Nanobody design against a DUF3846 domain-containing protein

The target was a DUF3846 domain-containing protein from Mucilaginibacter sp. JRF, possibly one domain of it: MHLPKVITGILIDSTKKEINVIQVENTLRAICPLLDCKKIIELKLDGNTLCLDEQGLLDQSLDKKHFRFFEIQFKGNGLVLGKIKNGEFTNVSKSVAWVSERVTFL

The starting nanobody, numbered sequentially rather than by an antibody scheme, was: QVQLQESGGGLVQPGGSLRLSCAASGDISKFVIAGWYRQSPGKQRELVATITIFAGESHVYSVKGRFTISRENAKNAWYLQMNSLKPEDTGVYYCHARDNSFNHSWGQGTQVTVSS

In silico complex, binder last:
Amino acid sequence: MHLPKVITGILIDSTKKEINVIQVENTLRAICPLLDCKKIIELKLDGNTLCLDEQGLLDQSLDKKHFRFFEIQFKGNGLVLGKIKNGEFTNVSKSVAWVSERVTFL
Amino acid sequence: QVQLQESGGGLVQPGGSLRLSCAASGDISKFVIAGWYRQSPGKQRELVATITIFAGESHVYSVKGRFTISRENAKNAWYLQMNSLKPEDTGVYYCHARDNSFNHSWGQGTQVTVSS
């Protein structure tokens, strides 16, 4: 059995209003629970990737907290990972400080 | 008040193409997402494609590779190019937009019928 690679990301937790470095297996099975979602959407972010609940971008769910990142408001949590290489995420290259300066919890 | 108006629907043979247009009136600068949904007979409305701009990058998502969404900001419009159409693509297509307060705007829909 081959074990999935563990990568470093930055979790934007809209419920706790916290931004933290985390370790996560590089699989959708491990990532989706962090975002409380069935399907993620991936947005390019200055050499990194912002992962979100697809519904948190598109839908009007009333039960999730929000954050704004740059110019867009999102529902739920966000996970910043590195650039996608060979179909896989890589370690985040941005710092918590960099992310925190660009996030507003709502 | 922003109103969305679809055009370009119609009857087409299998294998054909259609280009749907969504024209917006009013202040569209507030919309952070533009997209297309469809509703086939007896089914729920489903996402077809979206386009958003985040951190200076355009992000396109389309459920089918045969369908491409694009946006023309100068004309307050976005488009759905549908190629290699199949009978299963028959339905009412709705343009959609969302602002930064999660207010959704919908068009009234345009019928697309793919039939031999």
């Amino acid at each position: 059995m081959h074990l999935p690679k563990v990568i470093t990301g930055i979790l934007i937790d809209s419920t706790k209003k916290e931004i933290n470095v985390i370790q996560v297996e590089n699989t959708l099975r491990a990532i989706c629970p962090l975002l409380d979602c069935k399907k993620i959407i991936e947005l390019k972010l200055d050499g990194n990737t912002l992962c979100l609940d697809e519904q948190g971008l598109l839908d009007q769910s009333l039960d999730k907290k929000h954050f704004r990142f740059f110019e867009i408001q999102f529902k739920g949590n966000g996970l910043v990972l590195g650039k996608i290489k060979n179909g896989e995420f890589t370690n985040v290259s941005k710092s918590v400080a960099w992310v925190s300066e660009r996030v507003t919890f709502l | 008040q922003v109103q969305l108006q679809e055009s370009g629907g119609g009857l087409v043979q299998p294998g054909g193409s259609l280009r749907l247009s969504c024209a917006a009136s009013g202040d569209i600068s507030k919309f952070v997402i533009a997209g297309w949904y469809r509703q086939s007979p007896g089914k729920q409305r489903e996402l077809v494609a979206t386009i958003t701009i985040f951190a200076g990058e355009s992000h396109v998502y389309s459920v089918k590779g045969r369908f491409t969404i694009s946006r023309e900001n100068a004309k307050n419009a976005w488009y759905l190019q549908m190629n290699s159409l199949k009978p299963e693509d028959t339905g009412v297509y709705y343009c959609h937009a969302r602002d930064n307060s999660f207010n959704h705007s919908w068009g009234q829909g345009t019928q697309v019928t793919v039939s031999s």

All structures and binding outcomes here were computed predictions, not experimental measurements.

Trial 1 made I33P + R98P, and predicted affinity fell relative to the starting design. The binder's I33, in CDR1, had rested against target L57, while R98, in CDR3, had hydrogen-bonded to the backbone of target L57 and Q73. P33 only grazed L57, and P98, unable to donate a hydrogen bond, made no lasting contact. The pose shifted, and the binder's bonds to target E71 were also lost.

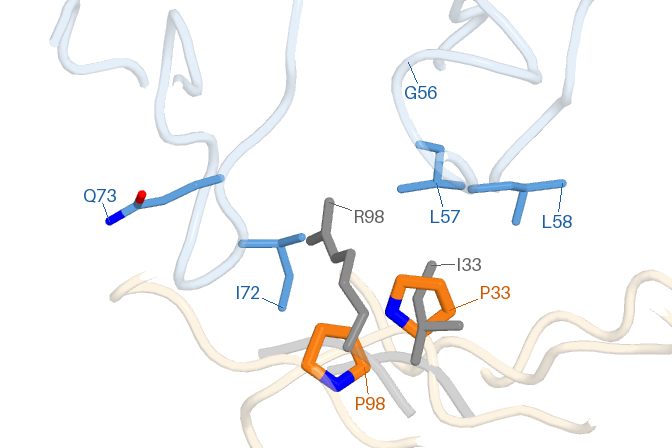
R98P and I33P near target L57, I72 and Q73, with old side chains gray, new ones orange and target residues blue. Throughout, dashed lines are the polar contacts of just the one model drawn; a bond that most other predictions lack is treated as absent in the text.

Trial 2 combined R98N + F102L in CDR3 and left predicted affinity about the same. The shorter N98 lost the arginine's backbone bonds. The binder's F102 had lain against target D59, Q60, H66, Q73, F74 and K75, whereas leucine reached only Q73. New contacts, from binder I33 to target I72 and from binder Y37 and H96 to target L58, may have compensated. The starting design remained the running best.

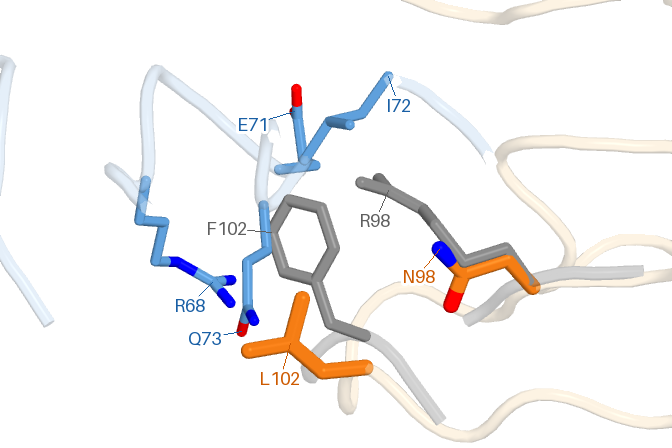
F102L and R98N near target R68, E71, I72 and Q73, with the old binder laid onto the new pose.

With A55S + R98Q in trial 3, predicted affinity fell sharply. In CDR2, A55 had touched target F70 and bonded to E71 through its backbone, but serine merely brushed target K44. The binder's Q98 skimmed target I72 and Q73 without reproducing the arginine's bonds. The pose moved, plausibly because CDR2 and CDR3 each lost a point of attachment.

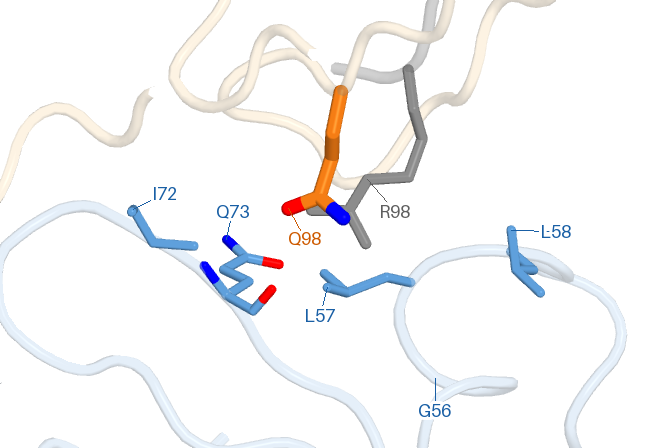
R98Q near target L57, L58, I72 and Q73.

Trial 4, I33M + I53S, brought no clear change in predicted affinity and was not kept. Methionine preserved the binder's hydrophobic contact with target L57. Position 53, in CDR2, was only marginally in touch with target E71 and I72 as either isoleucine or serine, so little was at stake there in this pose.

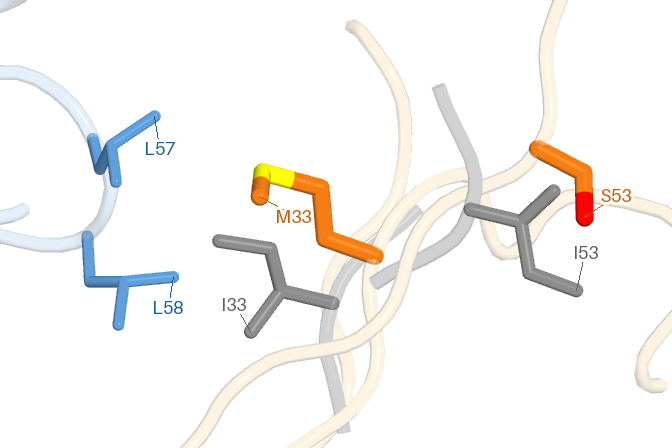
I33M and I53S, with target L57 and L58.

Trial 5 introduced A55G + H104N, and predicted affinity rose. The binder's G55 gave up the alanine's contacts with target F70 and E71. In CDR3, H104 had leaned on target Q60, whereas N104 hydrogen-bonded to the backbone of target L58. The pose shifted, bringing binder I33, Y37 and L47 against target I72, L58 and I41, respectively. Glycine's flexibility or the new bond may have favored this seating. Both substitutions entered the running best.

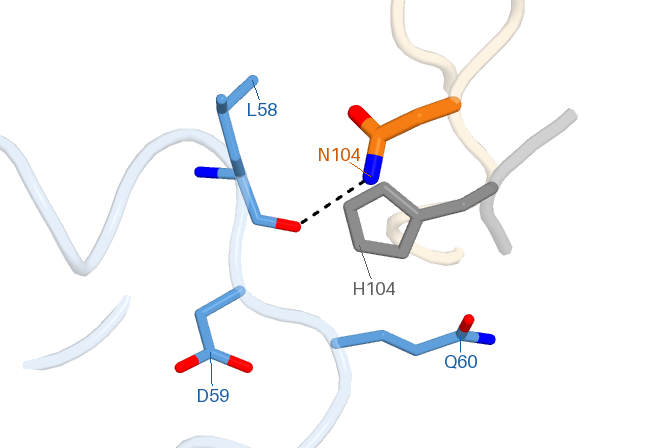
H104N near target L58, D59 and Q60.

Trial 6 tested A34M + I53Y, which ranked about level with the running best. Binder position 34, in CDR1, had no persistent target contact before or after. Y53 kept the isoleucine's contact with target I72 and added a hydrogen bond to the backbone of target F70. That may have been offset elsewhere, since binder F102 left target H66 and binder N103 lost a bond to target Q60.

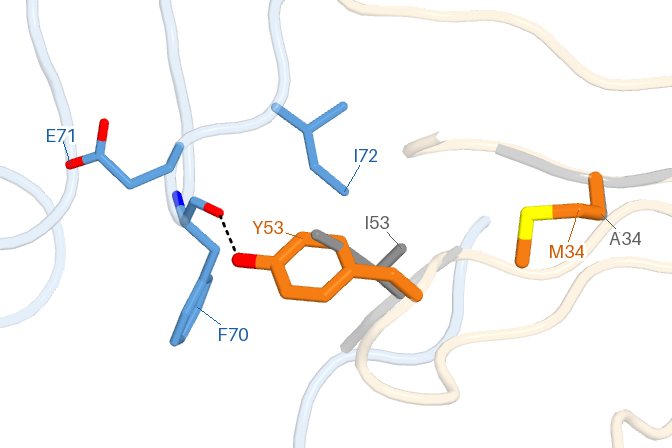
I53Y and A34M, with target F70, E71 and I72.

In trial 7, G56S + S58T in CDR2 gave a predicted loss. The binder's S58 had nestled against target I41 and L43 and hydrogen-bonded to the backbone of E42. Threonine kept only a faint touch on L43, and S56 lost the glycine's slight contacts. The backbone bond between binder E57 and target K44 also disappeared, suggesting that this stretch had little room for extra bulk beside the target strand.

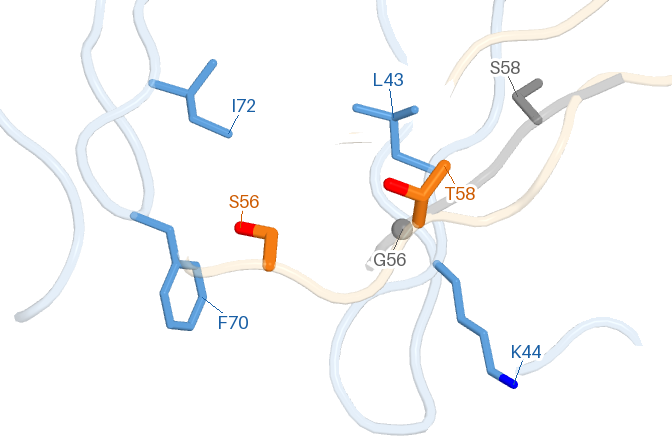
S58T and G56S near target L43, K44, F70 and I72, with the old binder laid onto the new pose.

Trial 8 paired T52K + N100M, and predicted affinity decreased greatly. The binder's T52, in CDR2, had contacted target L43 and I72, a greasy setting ill suited to a charge. N100, in CDR3, had hydrogen-bonded to the backbone of target E71 and Q73, which a methionine side chain could not be expected to do. The variant could not be placed reliably, so both explanations were inferences from the earlier structure.

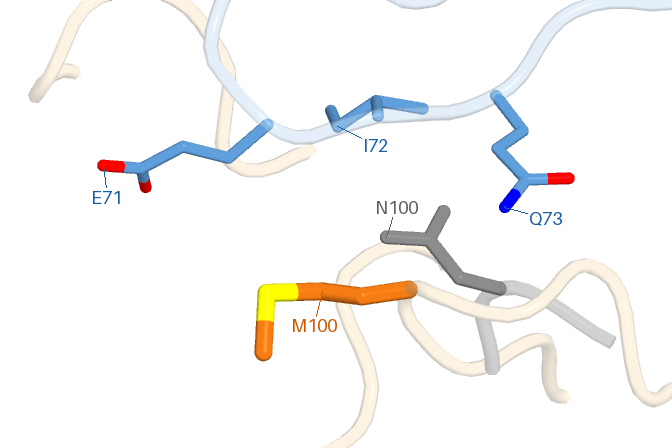
N100M with target E71, I72 and Q73.

The substitutions in trial 9 were R98N + S101N, and the design was predicted to bind far more weakly. The binder's R98 had bridged the backbone of target L57 and Q73, while S101 had only grazed target Q60. No trustworthy pose emerged. Losing the bridge may have mattered, but R98N had been tolerated in trial 2, so its cost probably depended on the surrounding sequence.

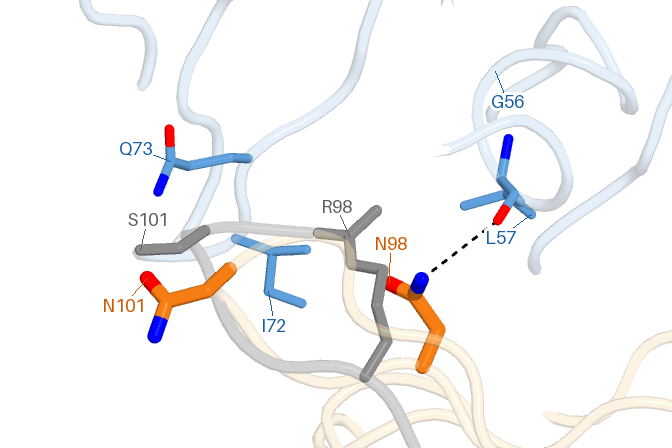
R98N and S101N, with target G56, L57, I72 and Q73.

Trial 10 made A34L + E57T, for a predicted gain. The binder's L34, like the alanine, had no sustained target contact. T57 kept the backbone-to-backbone hydrogen bond with target K44 but gave up the glutamate's salt bridge and side-chain contact with it. The contacts did not explain the improvement, though threonine's preference for strands or better internal packing by leucine might have helped. This became the running best.

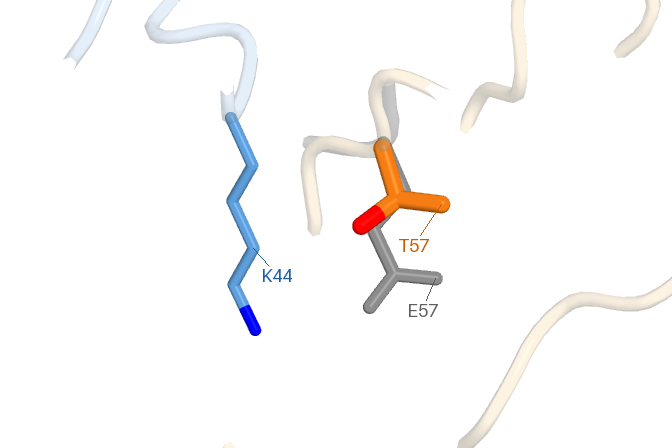
E57T beside target K44.

Predicted affinity decreased with V32M + F54Y in trial 11. The binder's M32, in CDR1, contacted target I72 as valine had. In CDR2, F54 had lain against target L45, F70 and I72, and tyrosine traded the L45 contact for a hydrogen bond to the F70 backbone. The new bond evidently did not outweigh the pair's costs, whether these came from the added hydroxyl or the longer methionine.

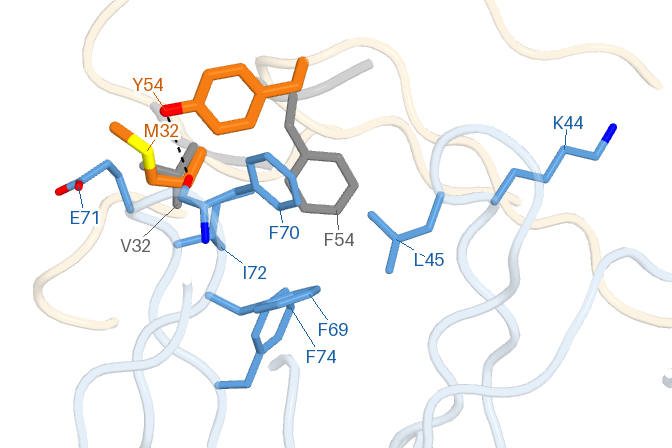
F54Y and V32M near target L45, F70 and I72.

Trial 12 brought in T50I + H96V, and predicted affinity increased. The binder's T50, in CDR2, had scarcely reached target I41 and L43, whereas isoleucine settled against both and against target L57. V96, at the base of CDR3, kept the histidine's contact with target L58. Each substitution put a hydrocarbon side chain against hydrophobic target residues, a likely source of the gain. Both were carried into the running best.

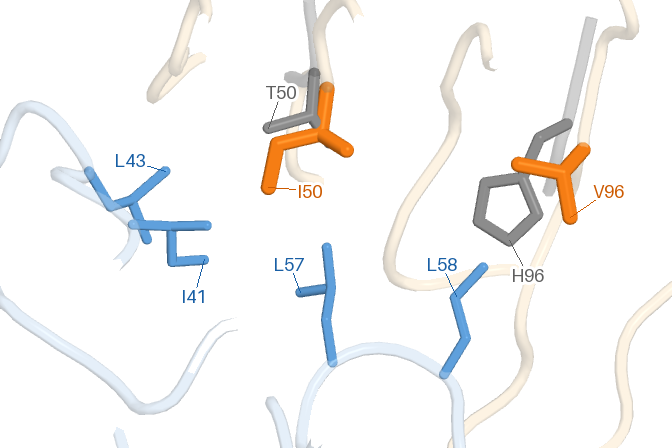
T50I and H96V among target I41, L43, L57 and L58.

For I50P + R98N, in trial 13, the predicted loss was large. The binder's P50 still met target I41 and L57 but not L43, and N98 touched target L58 without the arginine's backbone bonds. Binder T52 also left target L43, binder T57 lost its bond to target K44, and the salt bridge from framework K64 to target E42 broke. Proline may have distorted the strand leading into CDR2.

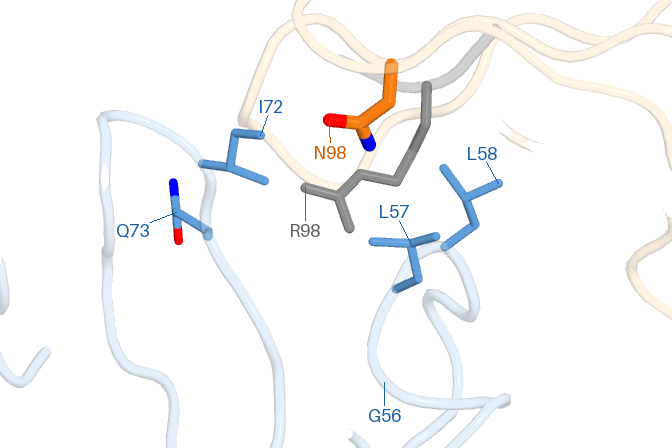
R98N near target L57, L58, I72 and Q73.

Trial 14, F54Y + S58K, ranked lower than the running best. The binder's Y54 retained contact with target F70 and I72 and added E71. K58, however, lost the serine's bond to the target E42 backbone and its contact with L43. The binder's T52, T57 and K64 again lost their links to this target strand, consistent with a long lysine fitting poorly there, although the tyrosine could have contributed.

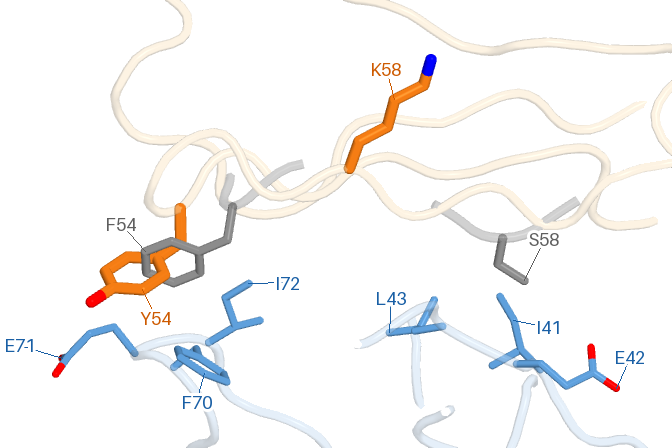
F54Y and S58K, with target E42, L43, F70 and I72.

Trial 15 restored two starting residues with I50T + N104H, and predicted affinity fell. The binder's H104 matched the asparagine, touching target L58 and bonding to its backbone. T50 only skimmed target I41, L43 and L57, where isoleucine had fitted closely. The contacts therefore pointed to position 50, though neither substitution was tested alone.

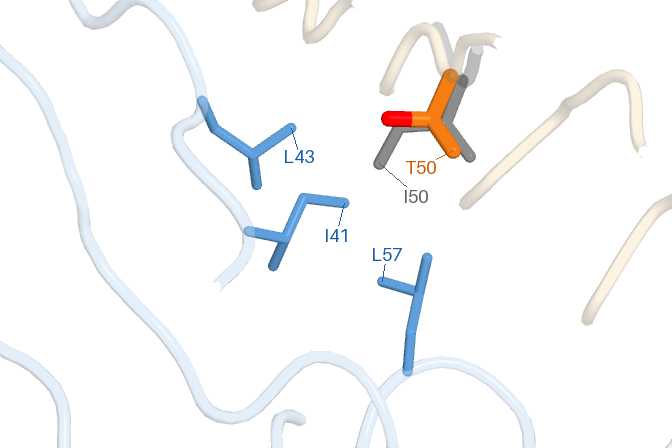
I50T near target I41, L43 and L57.

In trial 16, I33P + F102V ranked far lower. The binder's I33 had spanned target L57 and I72, and F102 had covered target Q60, H66, Q73, F74 and K75. The variant's position on the target was uncertain. Valine probably covered much less of that surface than the aromatic ring, and proline may have disturbed CDR1.

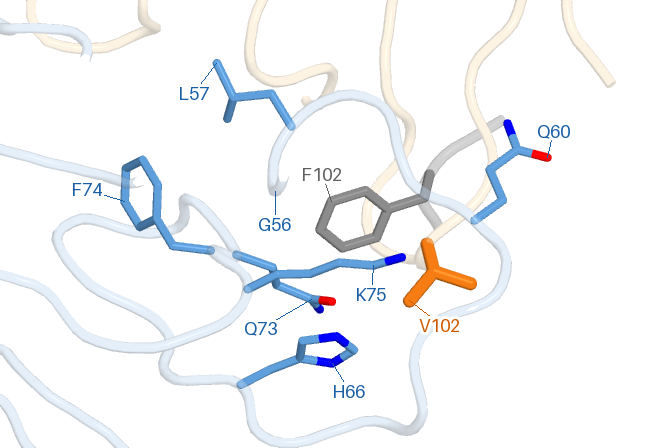
F102V with target Q60, H66, Q73, F74 and K75.

Trial 17 tried I50K + R98G, and predicted affinity fell steeply, with no dependable model of the complex. In the earlier pose, lysine at binder position 50 would have brought a charge among target I41, L43 and L57. Glycine at 98 removed the side chain that had bonded to target L57 and Q73. Either could have accounted for the loss.

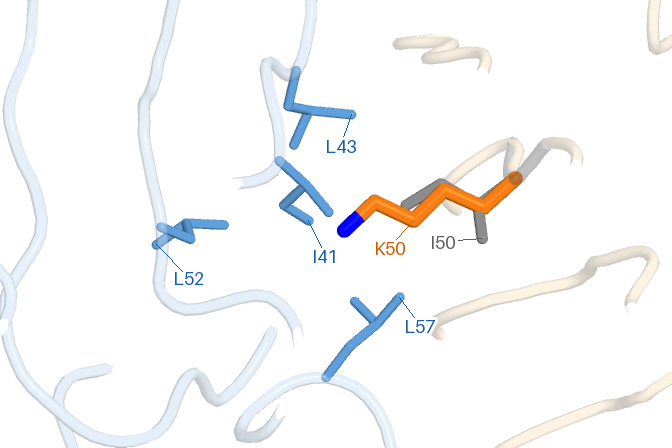
I50K near target I41, L43, L52 and L57, with the variant laid onto the earlier design's pose.

With S58K + N100S, trial 18 was predicted to bind much more weakly. The binder's K58 again failed to engage the target, and the same neighboring links to target E42, L43 and K44 vanished. S100 kept its main-chain bond to target Q73 but lost the asparagine's side-chain bonds to the E71 and Q73 backbone and its contact with I72. New hydrophobic contacts by binder F54 did not make up the difference.

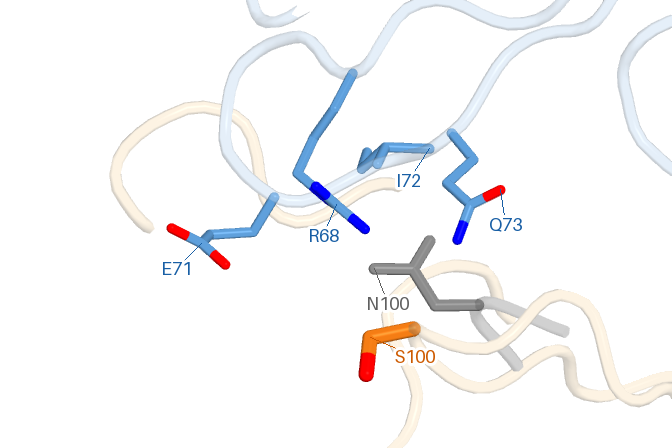
N100S near target R68, E71, I72 and Q73.

Trial 19 made I50L + F54Q, and predicted affinity was essentially unchanged. The binder's L50 held target I41 and L57 but not L43. Q54 left target I72 while staying against F70 and hydrogen-bonding to its backbone, which may have balanced the lost packing. Neither substitution was kept.

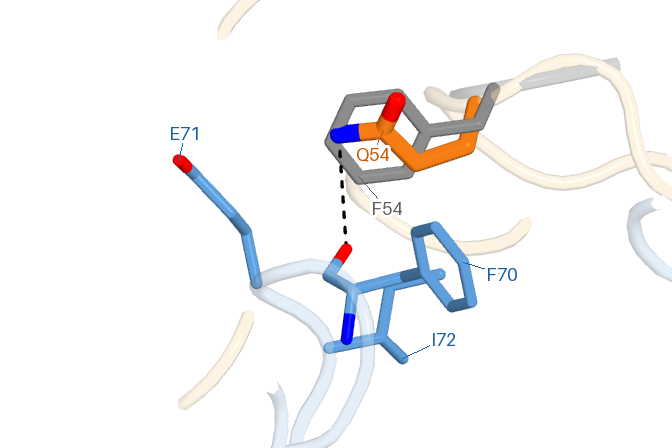
F54Q near target F70, E71 and I72.

The best design overall came from trial 12 and carried A34L + T50I + A55G + E57T + H96V + H104N. It was predicted to bind far more tightly than the start, with a confidently modelled interface.

Its sequence was: QVQLQESGGGLVQPGGSLRLSCAASGDISKFVILGWYRQSPGKQRELVAIITIFGGTSHVYSVKGRFTISRENAKNAWYLQMNSLKPEDTGVYYCVARDNSFNNSWGQGTQVTVSS

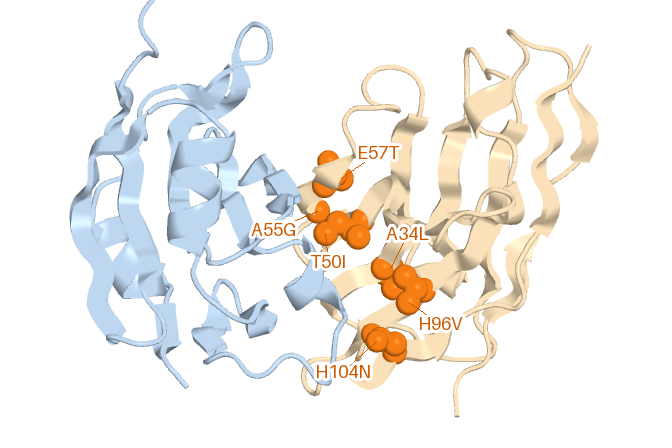
The final complex, with the target pale blue, the binder pale orange and side chains that differ from the start as orange spheres.

The predictions favored hydrophobic cover for target I41, L43, L57, L58 and I72. Binder position 50 suited isoleucine or leucine, supported by V32, I33, Y37, L47, T52 and V96. Designs with proline at 33 or 50, lysine at 50 or 52, or a return to threonine at 50 ranked lower. Because substitutions came in pairs, all these preferences remained inferences.

Along target E42 to K44, the predictions favored a close fit, with a small serine at binder position 58, a backbone bond from T57 and a salt bridge from K64. Threonine or lysine at 58 appeared only in lower-ranked designs, while the salt bridge to target K44 was dispensable. Binder position 54 tolerated glutamine as well as phenylalanine, but both designs with tyrosine lost predicted affinity.

In CDR3, the predictions favored polar side chains that reached the target's backbone: R98 to L57 and Q73, N100 to E71 and Q73, and N104 to L58. The broad ring of binder F102 suited the surface around target H66 and Q73 to K75. Replacing R98 or F102 was tolerated only in trial 2, and both designs that replaced N100 ranked far lower, so the predictions favored leaving these residues in place.